Scientist: The target is a cyanovirin-N domain-containing protein from Hypocreomycetidae, and the sequence may be a single domain of it.
Target: MHFTSITAVVLATLATGTQAWQVTAYNNVGNCKANRQSTYRIISGAGNNEACINFSGGNANTKCTEYLNGGTSNRGCNGGFDVRSMIQEAGNCIVYDSPNCGGRYQDSNGPTNRACASLERYKWGNIKSFKCRGCKNRTPYYEV
The binder is an antibody Fv, with a heavy chain (HC) and a light chain (LC), each numbered sequentially from its first residue.
Starting HC and LC: VH: EVQLVESGGGLVQPGGSLRLSCAASGFTIEDSTIHWVRQAPGKGLEWVGLIFPSINGPIYDPKFQDRATISADNSKNTAYLQMNSLRAEDTAVYYCARDLIHFLAYWGQGTLVTVSS VL: DIQMTQSPSSLSASVGDRVTITCRASRDIDDWLNWYQQKPGKAPKVLIYYADDLEEGVPSRFSGSGSGTDYTLTISSLQPEDFATYYCLQDYDYRLTFGQGTKVEIK

The two are predicted to dock like this:
């Protein structure tokens, strides 16, 4: 059996490690429904990496890839990036309207794994930072 | 040119195991989401699961979760589906597909797995 | 899980006919609905995503509509190359589910 997060010494049965997290952050759509003009970033980290993540380029101990033109090409994450909406693909995340996980926030968890977080509906503007933690598999339909 | 090529199909005994490969070219799977979909002869499409290769994070349809393993080797640009405890009803063409902006944009040609004595 | 029910399971139509295929979700899926075409012996090919967005290279005679639980694929003027089976797919959550398919036969 393979594992995707930090784990205990022996892993053959009940793994107690936390799964890595992954998010998709969209620059030009507030509803997470990207289009062929969208630029988006896929950002991931270890399940125990709960550090605050800004959109100002690389963040230590994370992987980031920026996709262009709706995913047809990609590059490294360089410089600032406006984020109108974000999906947690794996893990449990909180989004913030200010850098450094400051200001007002929204829990990005919804009733499904694919809840789209957007601060625009509150008139709070773009998502400026977020933090995540990994989840254990708890239900057959989504992870938290 | 984006391309996905499945391999590893063939004849397998009931109770046996298989390991299918999905070799990708024209894109880097590590930054993608790869799905496995199967189709029994004369039947409809059935989603098996997916992987986020960047985090080696699979998600399964619950009906396969106890006997399927989806994984990726990013250095080989390849995703895998391992299935154990095979039964006759697992006879199907197995496809891998690349998710692009939340739809299955690119599909491989499929590989046939036949489970029979 | 989210169940997808397609209607009809099969149909027969003439070239030039307007064809309508429906897909009903067991819950609101907020337009996270895709349509796929599959010809015999081939892999599926995406036609429509987000309920009504046409994929590049897909002929404009294909269109999608609907919202909530009820979605429709329309072929405005059926062509001989449209003989295929059509599937809807919900992508609302990570347990993706296909409809059972609709086989379109050209008379």
């Amino acid at each position: 059996m393979h594992f995707t997060s930090i784990t205990a010494v022996v892993l053959a049965t009940l793994a107690t490690g936390t799964q890595a997290w992954q998010v998709t952050a969209y620059n030009n759509v507030g509803n997470c429904k990207a289009n062929r003009q969208s630029t988006y970033r896929i950002i991931s980290g270890a399940g125990n990496n709960e550090a605050c993540i800004n959109f100002s380029g690389g963040n230590a101990n994370t992987k980031c890839t920026e996709y262009l033109n709706g995913g047809t090409s990609n590059r490294g994450c360089n410089g600032g990036f406006d984020v109108r909406s974000m999906i947690q693909e794996a893990g449990n995340c909180i989004v913030y309207d200010s850098p450094n996980c400051g200001g007002r926030y929204q829990d990005s968890n919804g009733p499904t794994n694919r809840a789209c977080a957007s601060l625009e509906r509150y008139k709070w503007g773009n998502i400026k930072s977020f933090k995540c933690r990994g989840c254990k598999n708890r239900t057959p339909y989504y992870e938290v | 040119e984006v391309q996905l090529v499945e391999s590893g199909g063939g004849l397998v005994q009931p109770g046996g195991s298989l390991r299918l490969s999905c070799a990708a070219s024209g894109f880097t799977i590590e930054d993608s989401t790869i799905h496995w979909v199967r189709q029994a002869p004369g039947k409809g499409l059935e989603w098996v699961g997916l992987i986020f290769p960047s985090i080696n994070g699979p998600i399964y349809d619950p009906k396969f979760q106890d006997r399927a393993t989806i994984s990726a080797d990013n250095s080989k640009n390849t995703a895998y589906l391992q299935m154990n405890s095979l039964r006759a009803e697992d006879t199907a063409v197995y496809y891998c597909a690349r998710d692009l902006i939340h739809f299955l944009a690119y599909w491989g040609q499929g590989t046939l797995v036949t489970v029979s004595s | 899980d989210i169940q997808m029910t397609q209607s009809p399971s099969s149909l027969s139509a003439s070239v030039g006919d307007r064809v309508t295929i429906t897909c009903r979700a067991s819950r609101d899926i907020d337009d996270w609905l895709n349509w796929y075409q599959q010809k015999p012996g081939k892999a599926p090919k995406v036609l429509i995503y987000y309920a009504d967005d046409l994929e590049e290279g897909v002929p404009s005679r294909f269109s999608g509509s609907g919202s909530g639980t009820d979605y429709t694929l329309t072929i405005s003027s059926l062509q001989p190359e449209d003989f295929a089976t059509y599937y809807c797919l919900q992508d609302y959550d990570y347990r993706l589910t296909f409809g059972q398919g609709t086989k379109v036969e050209i008379k």
The structures, and every effect on binding we discuss, are computed rather than measured at the bench. Round one is HC L100→Q, in CDR-H3. L100 rests against the target's G71. Does the L100→Q variant enhance binding?

Colleague: No, it is predicted to reduce binding, so the starting design remains the parent sequence. Q100 hydrogen-bonds to the backbone of the target's G70 but gives up the contact with G71. LC D91 also loses its salt bridge with the target's R114. Perhaps one polar contact doesn't repay a lost greasy one and a lost charge pair.

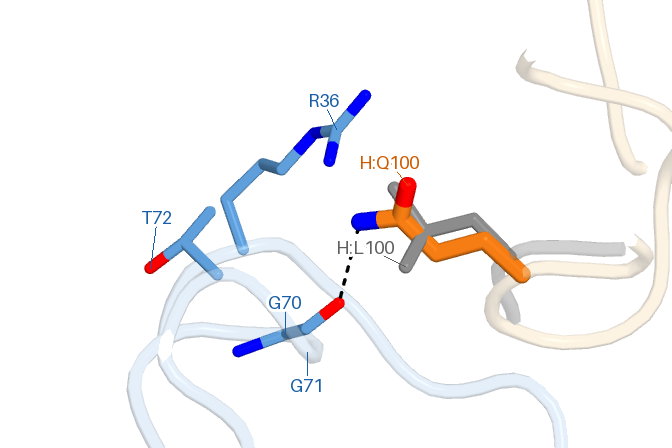
Close-up of HC L100→Q with the target's R36, G70, G71 and T72; the old side chain is gray, the new one orange and the target blue. Only one of the repeated predictions is pictured each time, with dashes for its possible hydrogen bonds; the description keeps to bonds found in a majority of the models.

Scientist: Next door in CDR-H3, HC D99→V. D99 only grazes the target's R114. Is the edit tolerated without loss of affinity?

Colleague: No, affinity is predicted to drop, and the parent sequence stays. V99 has no lasting contact with the target, and LC D91 again loses its salt bridge with R114. A likely reason is charge: valine removes a negative group from the neighborhood of a positive arginine.

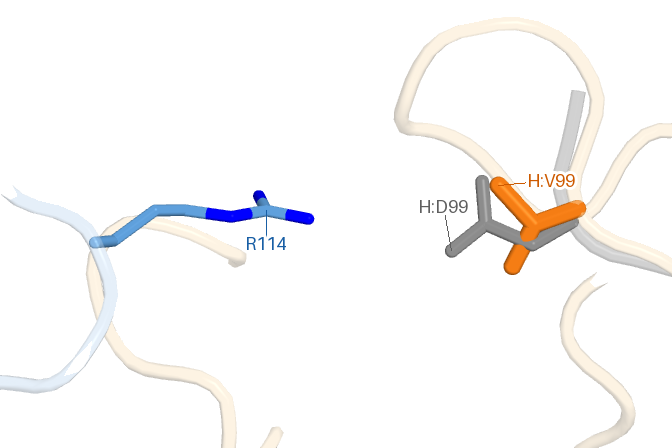
Close-up of HC D99→V with the target's R114.

Scientist: Now a pair: HC N56→G in CDR-H2 plus LC W32→Y in CDR-L1. N56 touches nothing on the target, while W32 lies against the target's C32 and K33. For binding, is this an upgrade or a downgrade?

Colleague: A downgrade, by prediction; the parent sequence is kept. G56 is as idle as N56 was, and Y32 holds K33 but not C32. The binder also shifts on the target, and the salt bridges from HC D31 to K63 and LC D91 to R114 disappear. Tyrosine's smaller ring may cover less surface, though the round can't separate the two edits.

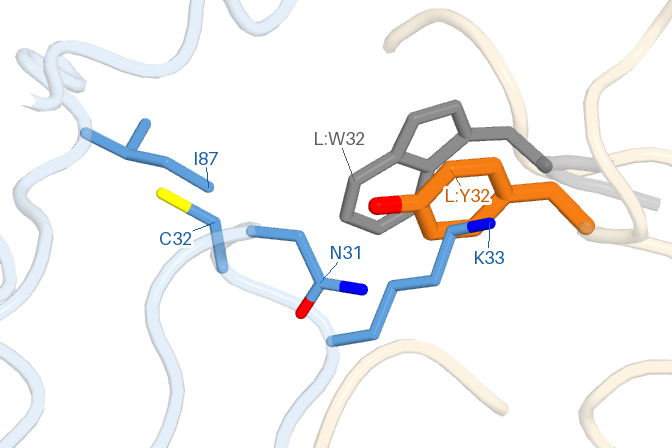
Close-up of LC W32→Y with the target's N31, C32, K33 and I87.

Scientist: LC Y92→W, in CDR-L3. Y92 sits against the target's T112. Does W92 enhance binding?

Colleague: No, binding is predicted to be essentially unaltered, so the edit isn't carried forward. W92 meets the same T112. One aromatic ring seems to do the job of the other here.

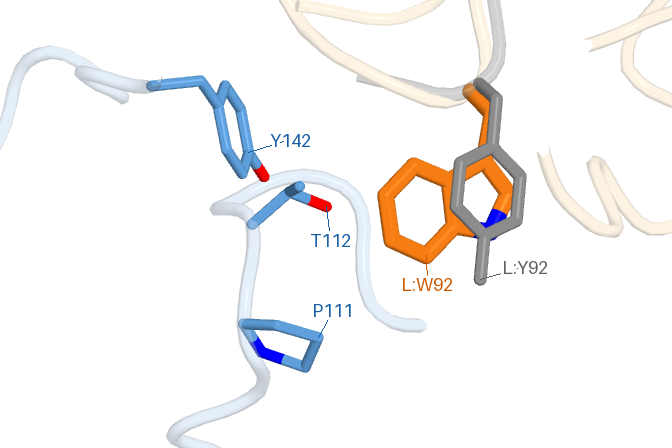
Close-up of LC Y92→W with the target's P111, T112 and Y142.

Scientist: Back in CDR-H2, HC I55→V. I55 nestles against the target's A20, W21 and Q22. Is valine tolerated without loss of affinity?

Colleague: No, the model expects a loss, and the parent sequence stands. V55 reaches only A20. Valine is one carbon shorter, which probably explains the missing contacts with W21 and Q22.

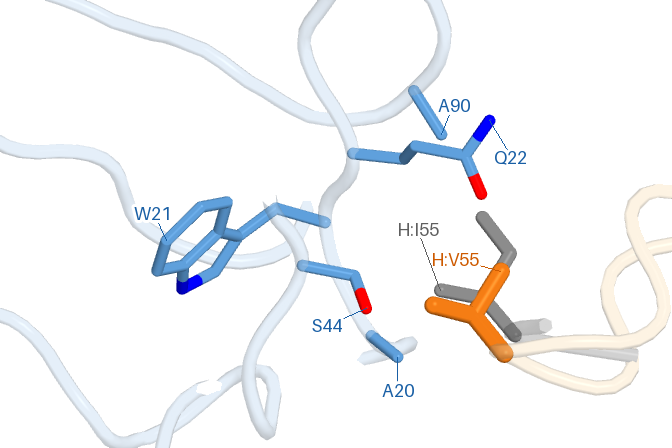
Close-up of HC I55→V with the target's A20, W21, Q22, S44 and A90.

Scientist: Two neighbors in CDR-H3: HC I101→W + H102→I. I101 packs among the target's A34, N35, Y40 and G70. H102 hydrogen-bonds to Y26 and R114, and also lies against I87 and R114. Upgrade or downgrade?

Colleague: A predicted downgrade; no change to the parent sequence. W101 swaps Y40 for R36, while I102 has no steady contact at all. HC D31 loses its salt bridge with K63 too. Isoleucine's side chain can't hydrogen-bond, so losing H102 may well matter, but W101 could share the blame.

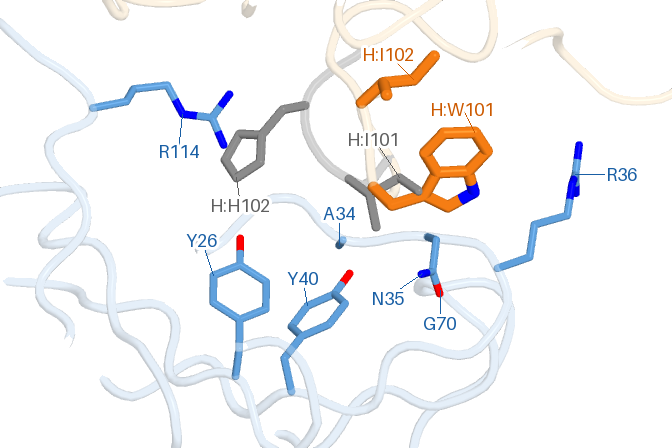
Close-up of HC I101→W and H102→I with the target's Y26, A34, N35, R36, Y40, G70 and R114.

Scientist: HC F52→K in CDR-H2 plus LC W32→D in CDR-L1. F52 leans on the target's E89, and W32 covers C32 and K33. Does the pair enhance binding?

Colleague: No, it is predicted to reduce binding, and the parent sequence is unchanged. K52 stays beside E89, hydrogen-bonds to Q22 and picks up contacts with Y141, but D32 touches nothing steadily. The binder shifts, and HC L100 lets go of G71. The small, charged aspartate probably can't replace tryptophan's broad surface, though the edits came together.

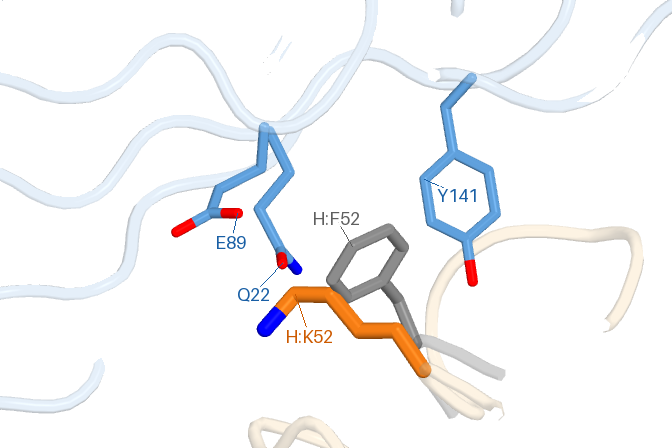
Close-up of HC F52→K with the target's Q22, E89 and Y141.

Scientist: HC D31→P, in CDR-H1. D31 forms a salt bridge with the target's K63, hydrogen-bonds to T65, packs against T65 and Y67, and makes a backbone hydrogen bond to Y67. Is proline tolerated without loss of affinity?

Colleague: Yes, and affinity is even predicted to improve, so P31 joins the parent sequence. It keeps the packing on T65 and Y67 and the backbone bond to Y67, but the salt bridge is gone. HC S54 gains a backbone hydrogen bond to K63. These contacts don't really explain the gain; they show only that the charge pair is dispensable in the model.

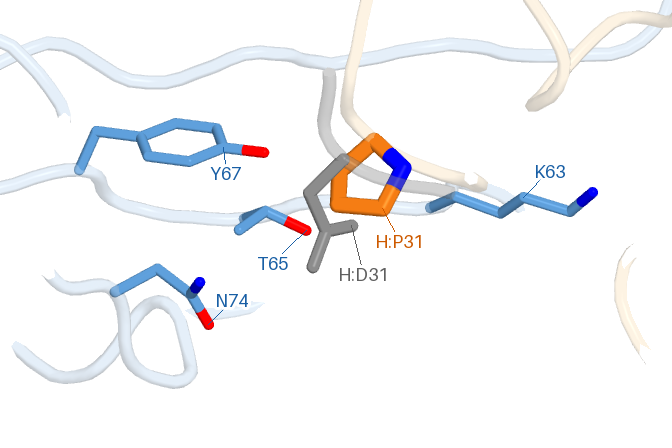
Close-up of HC D31→P with the target's K63, T65, Y67 and N74.

Scientist: With P31 in place, HC G57→A in CDR-H2 plus I101→R in CDR-H3. G57 makes no contact; I101 still packs on the target's A34, N35, Y40 and G70. Upgrade or downgrade?

Colleague: An upgrade, by prediction, and both edits enter the parent sequence. R101 keeps all four neighbors and adds hydrogen bonds to the backbones of A34 and G70, despite sitting near the like-charged R36. A57 barely reaches Q19. The likelier contributor is arginine, whose long polar side chain can pack and hydrogen-bond at once, but no variant isolates it.

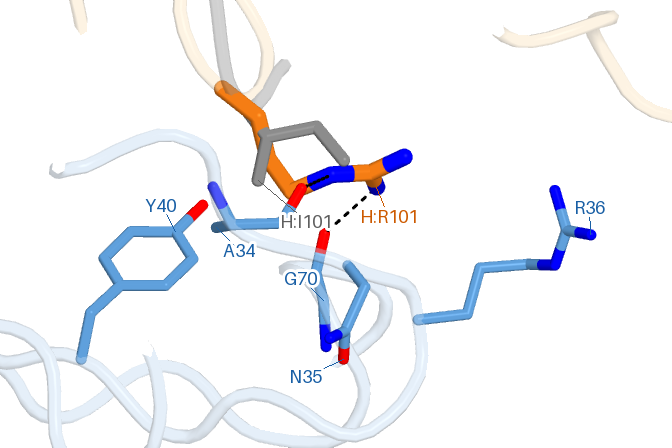
Close-up of HC I101→R with the target's A34, N35, R36, Y40 and G70.

Scientist: HC I55→L in CDR-H2 plus LC E56→D in CDR-L2. In this parent sequence I55 packs on the target's A20, and E56 just brushes R36. Does the pair enhance binding?

Colleague: No, it is predicted to reduce binding severely, so neither edit is kept. Yet L55 touches both A20 and Q22, and D56 gains a salt bridge with R36. The listed contacts look richer, so they don't explain the fall.

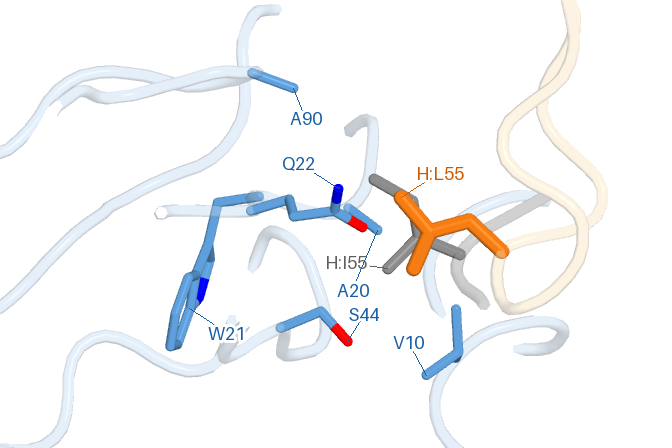
Close-up of HC I55→L with the target's V10, A20, W21, Q22, S44 and A90.

Scientist: HC P31→R in CDR-H1 plus LC D93→Y in CDR-L3. P31 packs on the target's T65 and Y67, with a backbone hydrogen bond to Y67. D93 sits on T112 and hydrogen-bonds to the backbone of N113. Is the pair tolerated without loss of affinity?

Colleague: No, a large loss is predicted, and the parent sequence stays. R31 preserves P31's contacts and adds a hydrogen bond to N74. Y93 keeps T112 but loses the bond to N113, and LC D30 drops its salt bridge with K33. Those light-chain losses may be part of the cost; the round can't say which edit is to blame.

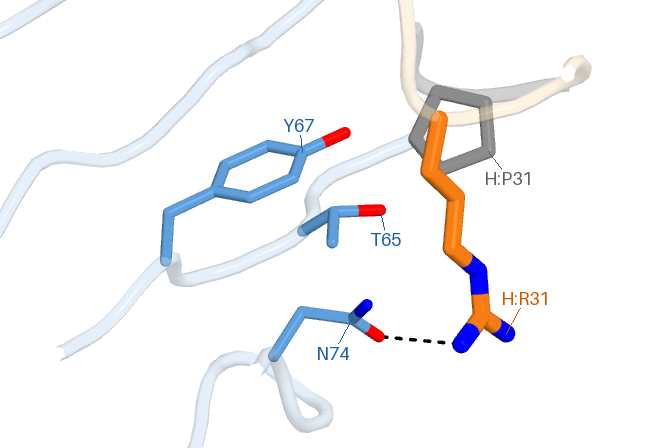
Close-up of HC P31→R with the target's T65, Y67 and N74.

Scientist: The same heavy-chain position alone: HC P31→F, replacing a proline that packs on the target's T65 and Y67. Upgrade or downgrade?

Colleague: Neither; the prediction is a sideways move, and P31 is retained. F31 packs on K63, C64 and T65 and keeps the backbone bond to Y67. This spot seems to accept an uncharged, nonpolar residue of either shape.

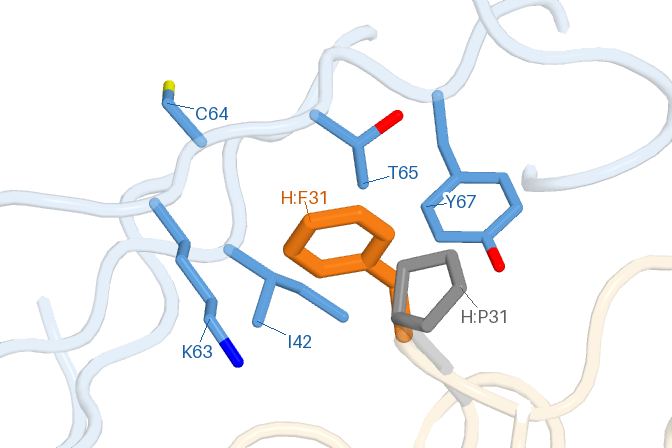
Close-up of HC P31→F with the target's I42, K63, C64, T65 and Y67.

Scientist: HC T33→S in CDR-H1 plus LC R95→V in CDR-L3. T33 has no steady contact, and R95 packs on the target's Y141. Does the pair enhance binding?

Colleague: No, binding is predicted to be about the same, so the parent sequence is unchanged. S33 is as uninvolved as T33, and V95 no longer meets Y141. That contact is probably worth little, unless the two edits offset each other.

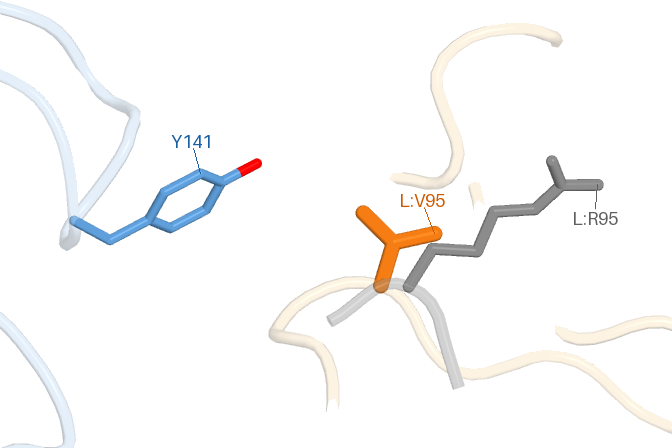
Close-up of LC R95→V with the target's Y141.

Scientist: Two light-chain edits: LC Y50→E in CDR-L2 plus Y92→R in CDR-L3. Y50 packs on the target's K33 and hydrogen-bonds to the backbone of A34; Y92 packs on T112. Is the pair tolerated without loss of affinity?

Colleague: No, affinity is predicted to fall a long way, and the parent sequence holds. E50 stays by K33 but loses A34. R92 hydrogen-bonds to T112 and to the backbones of N113 and R114. The binder shifts, and LC W32 comes away from C32 and K33. R92 also brings positive charge close to R114, a possible penalty, but the edits aren't separated.

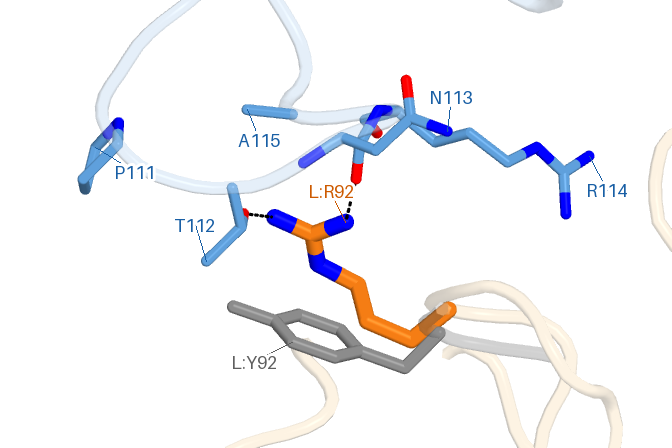
Close-up of LC Y92→R with the target's P111, T112, N113, R114 and A115.

Scientist: HC P53→T in CDR-H2 plus LC Y94→T in CDR-L3. P53 touches nothing. Y94 packs on the target's N113, R114 and Y141, and hydrogen-bonds to R114 and the backbone of E89. Upgrade or downgrade?

Colleague: An upgrade, by prediction, and both edits are carried forward. T53 makes no contact, and T94 only skims N113 and R114. Elsewhere, HC P31 reaches I42 and HC I55 regains W21. The contacts lost at position 94 outnumber those gained, so the improvement isn't explained by them.

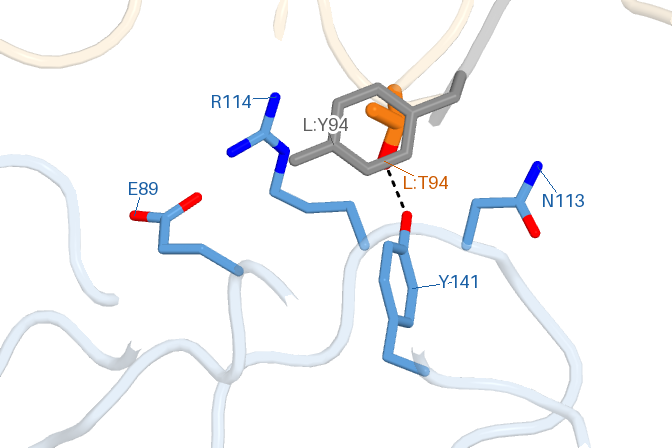
Close-up of LC Y94→T with the target's E89, N113, R114 and Y141.

Scientist: LC W32→S in CDR-L1 plus Y50→W in CDR-L2. W32 now packs on the target's C32, K33 and I87; Y50 packs on K33 and hydrogen-bonds to the backbone of A34. Does the pair enhance binding?

Colleague: No, it is predicted to reduce binding, and the parent sequence stays. W50 reproduces Y50's contacts, but S32 makes none. The binder shifts, and HC R101 trades its backbone bonds to A34 and G70 for a salt bridge with E89. Losing tryptophan's large aromatic surface is the likelier cost, though not an isolated one.

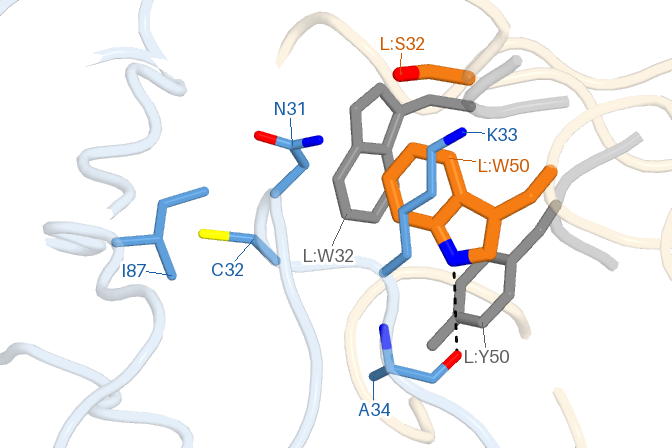
Close-up of LC W32→S and Y50→W with the target's N31, C32, K33, A34 and I87.

Scientist: So which design finishes best?

Colleague: The parent sequence as it now stands, with HC D31→P, P53→T, G57→A and I101→R plus LC Y94→T. It is predicted to bind far better than the start, though whether it truly binds is unknown.
Final HC and LC: VH: EVQLVESGGGLVQPGGSLRLSCAASGFTIEPSTIHWVRQAPGKGLEWVGLIFTSINAPIYDPKFQDRATISADNSKNTAYLQMNSLRAEDTAVYYCARDLRHFLAYWGQGTLVTVSS VL: DIQMTQSPSSLSASVGDRVTITCRASRDIDDWLNWYQQKPGKAPKVLIYYADDLEEGVPSRFSGSGSGTDYTLTISSLQPEDFATYYCLQDYDTRLTFGQGTKVEIK

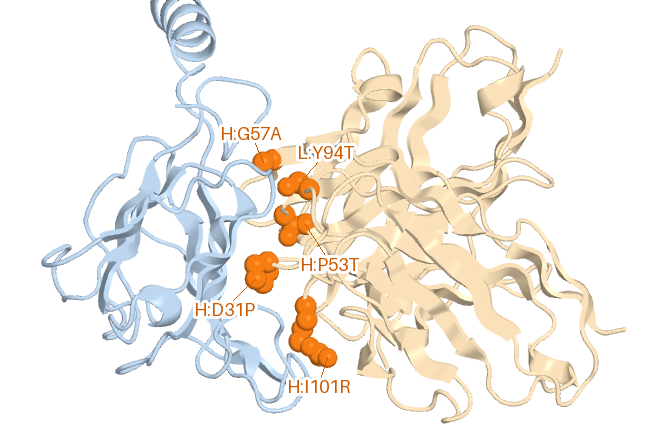
The whole final complex, with the target pale blue, the binder pale orange and the side chains that differ from the start shown as orange spheres.

Scientist: What does this target want from a binder?

Colleague: The predictions favor a nonpolar residue at HC 31, against T65 and Y67: proline beats aspartate, and phenylalanine matches it. At HC 55 they favor isoleucine against A20 and W21; valine is worse alone, and leucine fell badly in a pair. HC L100 belongs against G71, and HC D99 is better left acidic near R114. At HC 101, arginine looks good for reaching the backbones of A34 and G70, and HC H102 seems worth keeping for its polar contacts, but both rest on paired edits.

On the light chain, keep tryptophan at 32 over C32 and K33: tyrosine, aspartate and serine all appear in losing pairs. Position 92 takes either tyrosine or tryptophan, while arginine there is suspect. Y50 and D93 are best left alone, again on paired evidence. D91, never edited, pairs with R114 in the final model, and that bridge is missing from several weaker variants.

Avoid trimming the greasy contacts, and don't judge an edit by counting new bonds: several variants gained them and were still predicted to bind worse.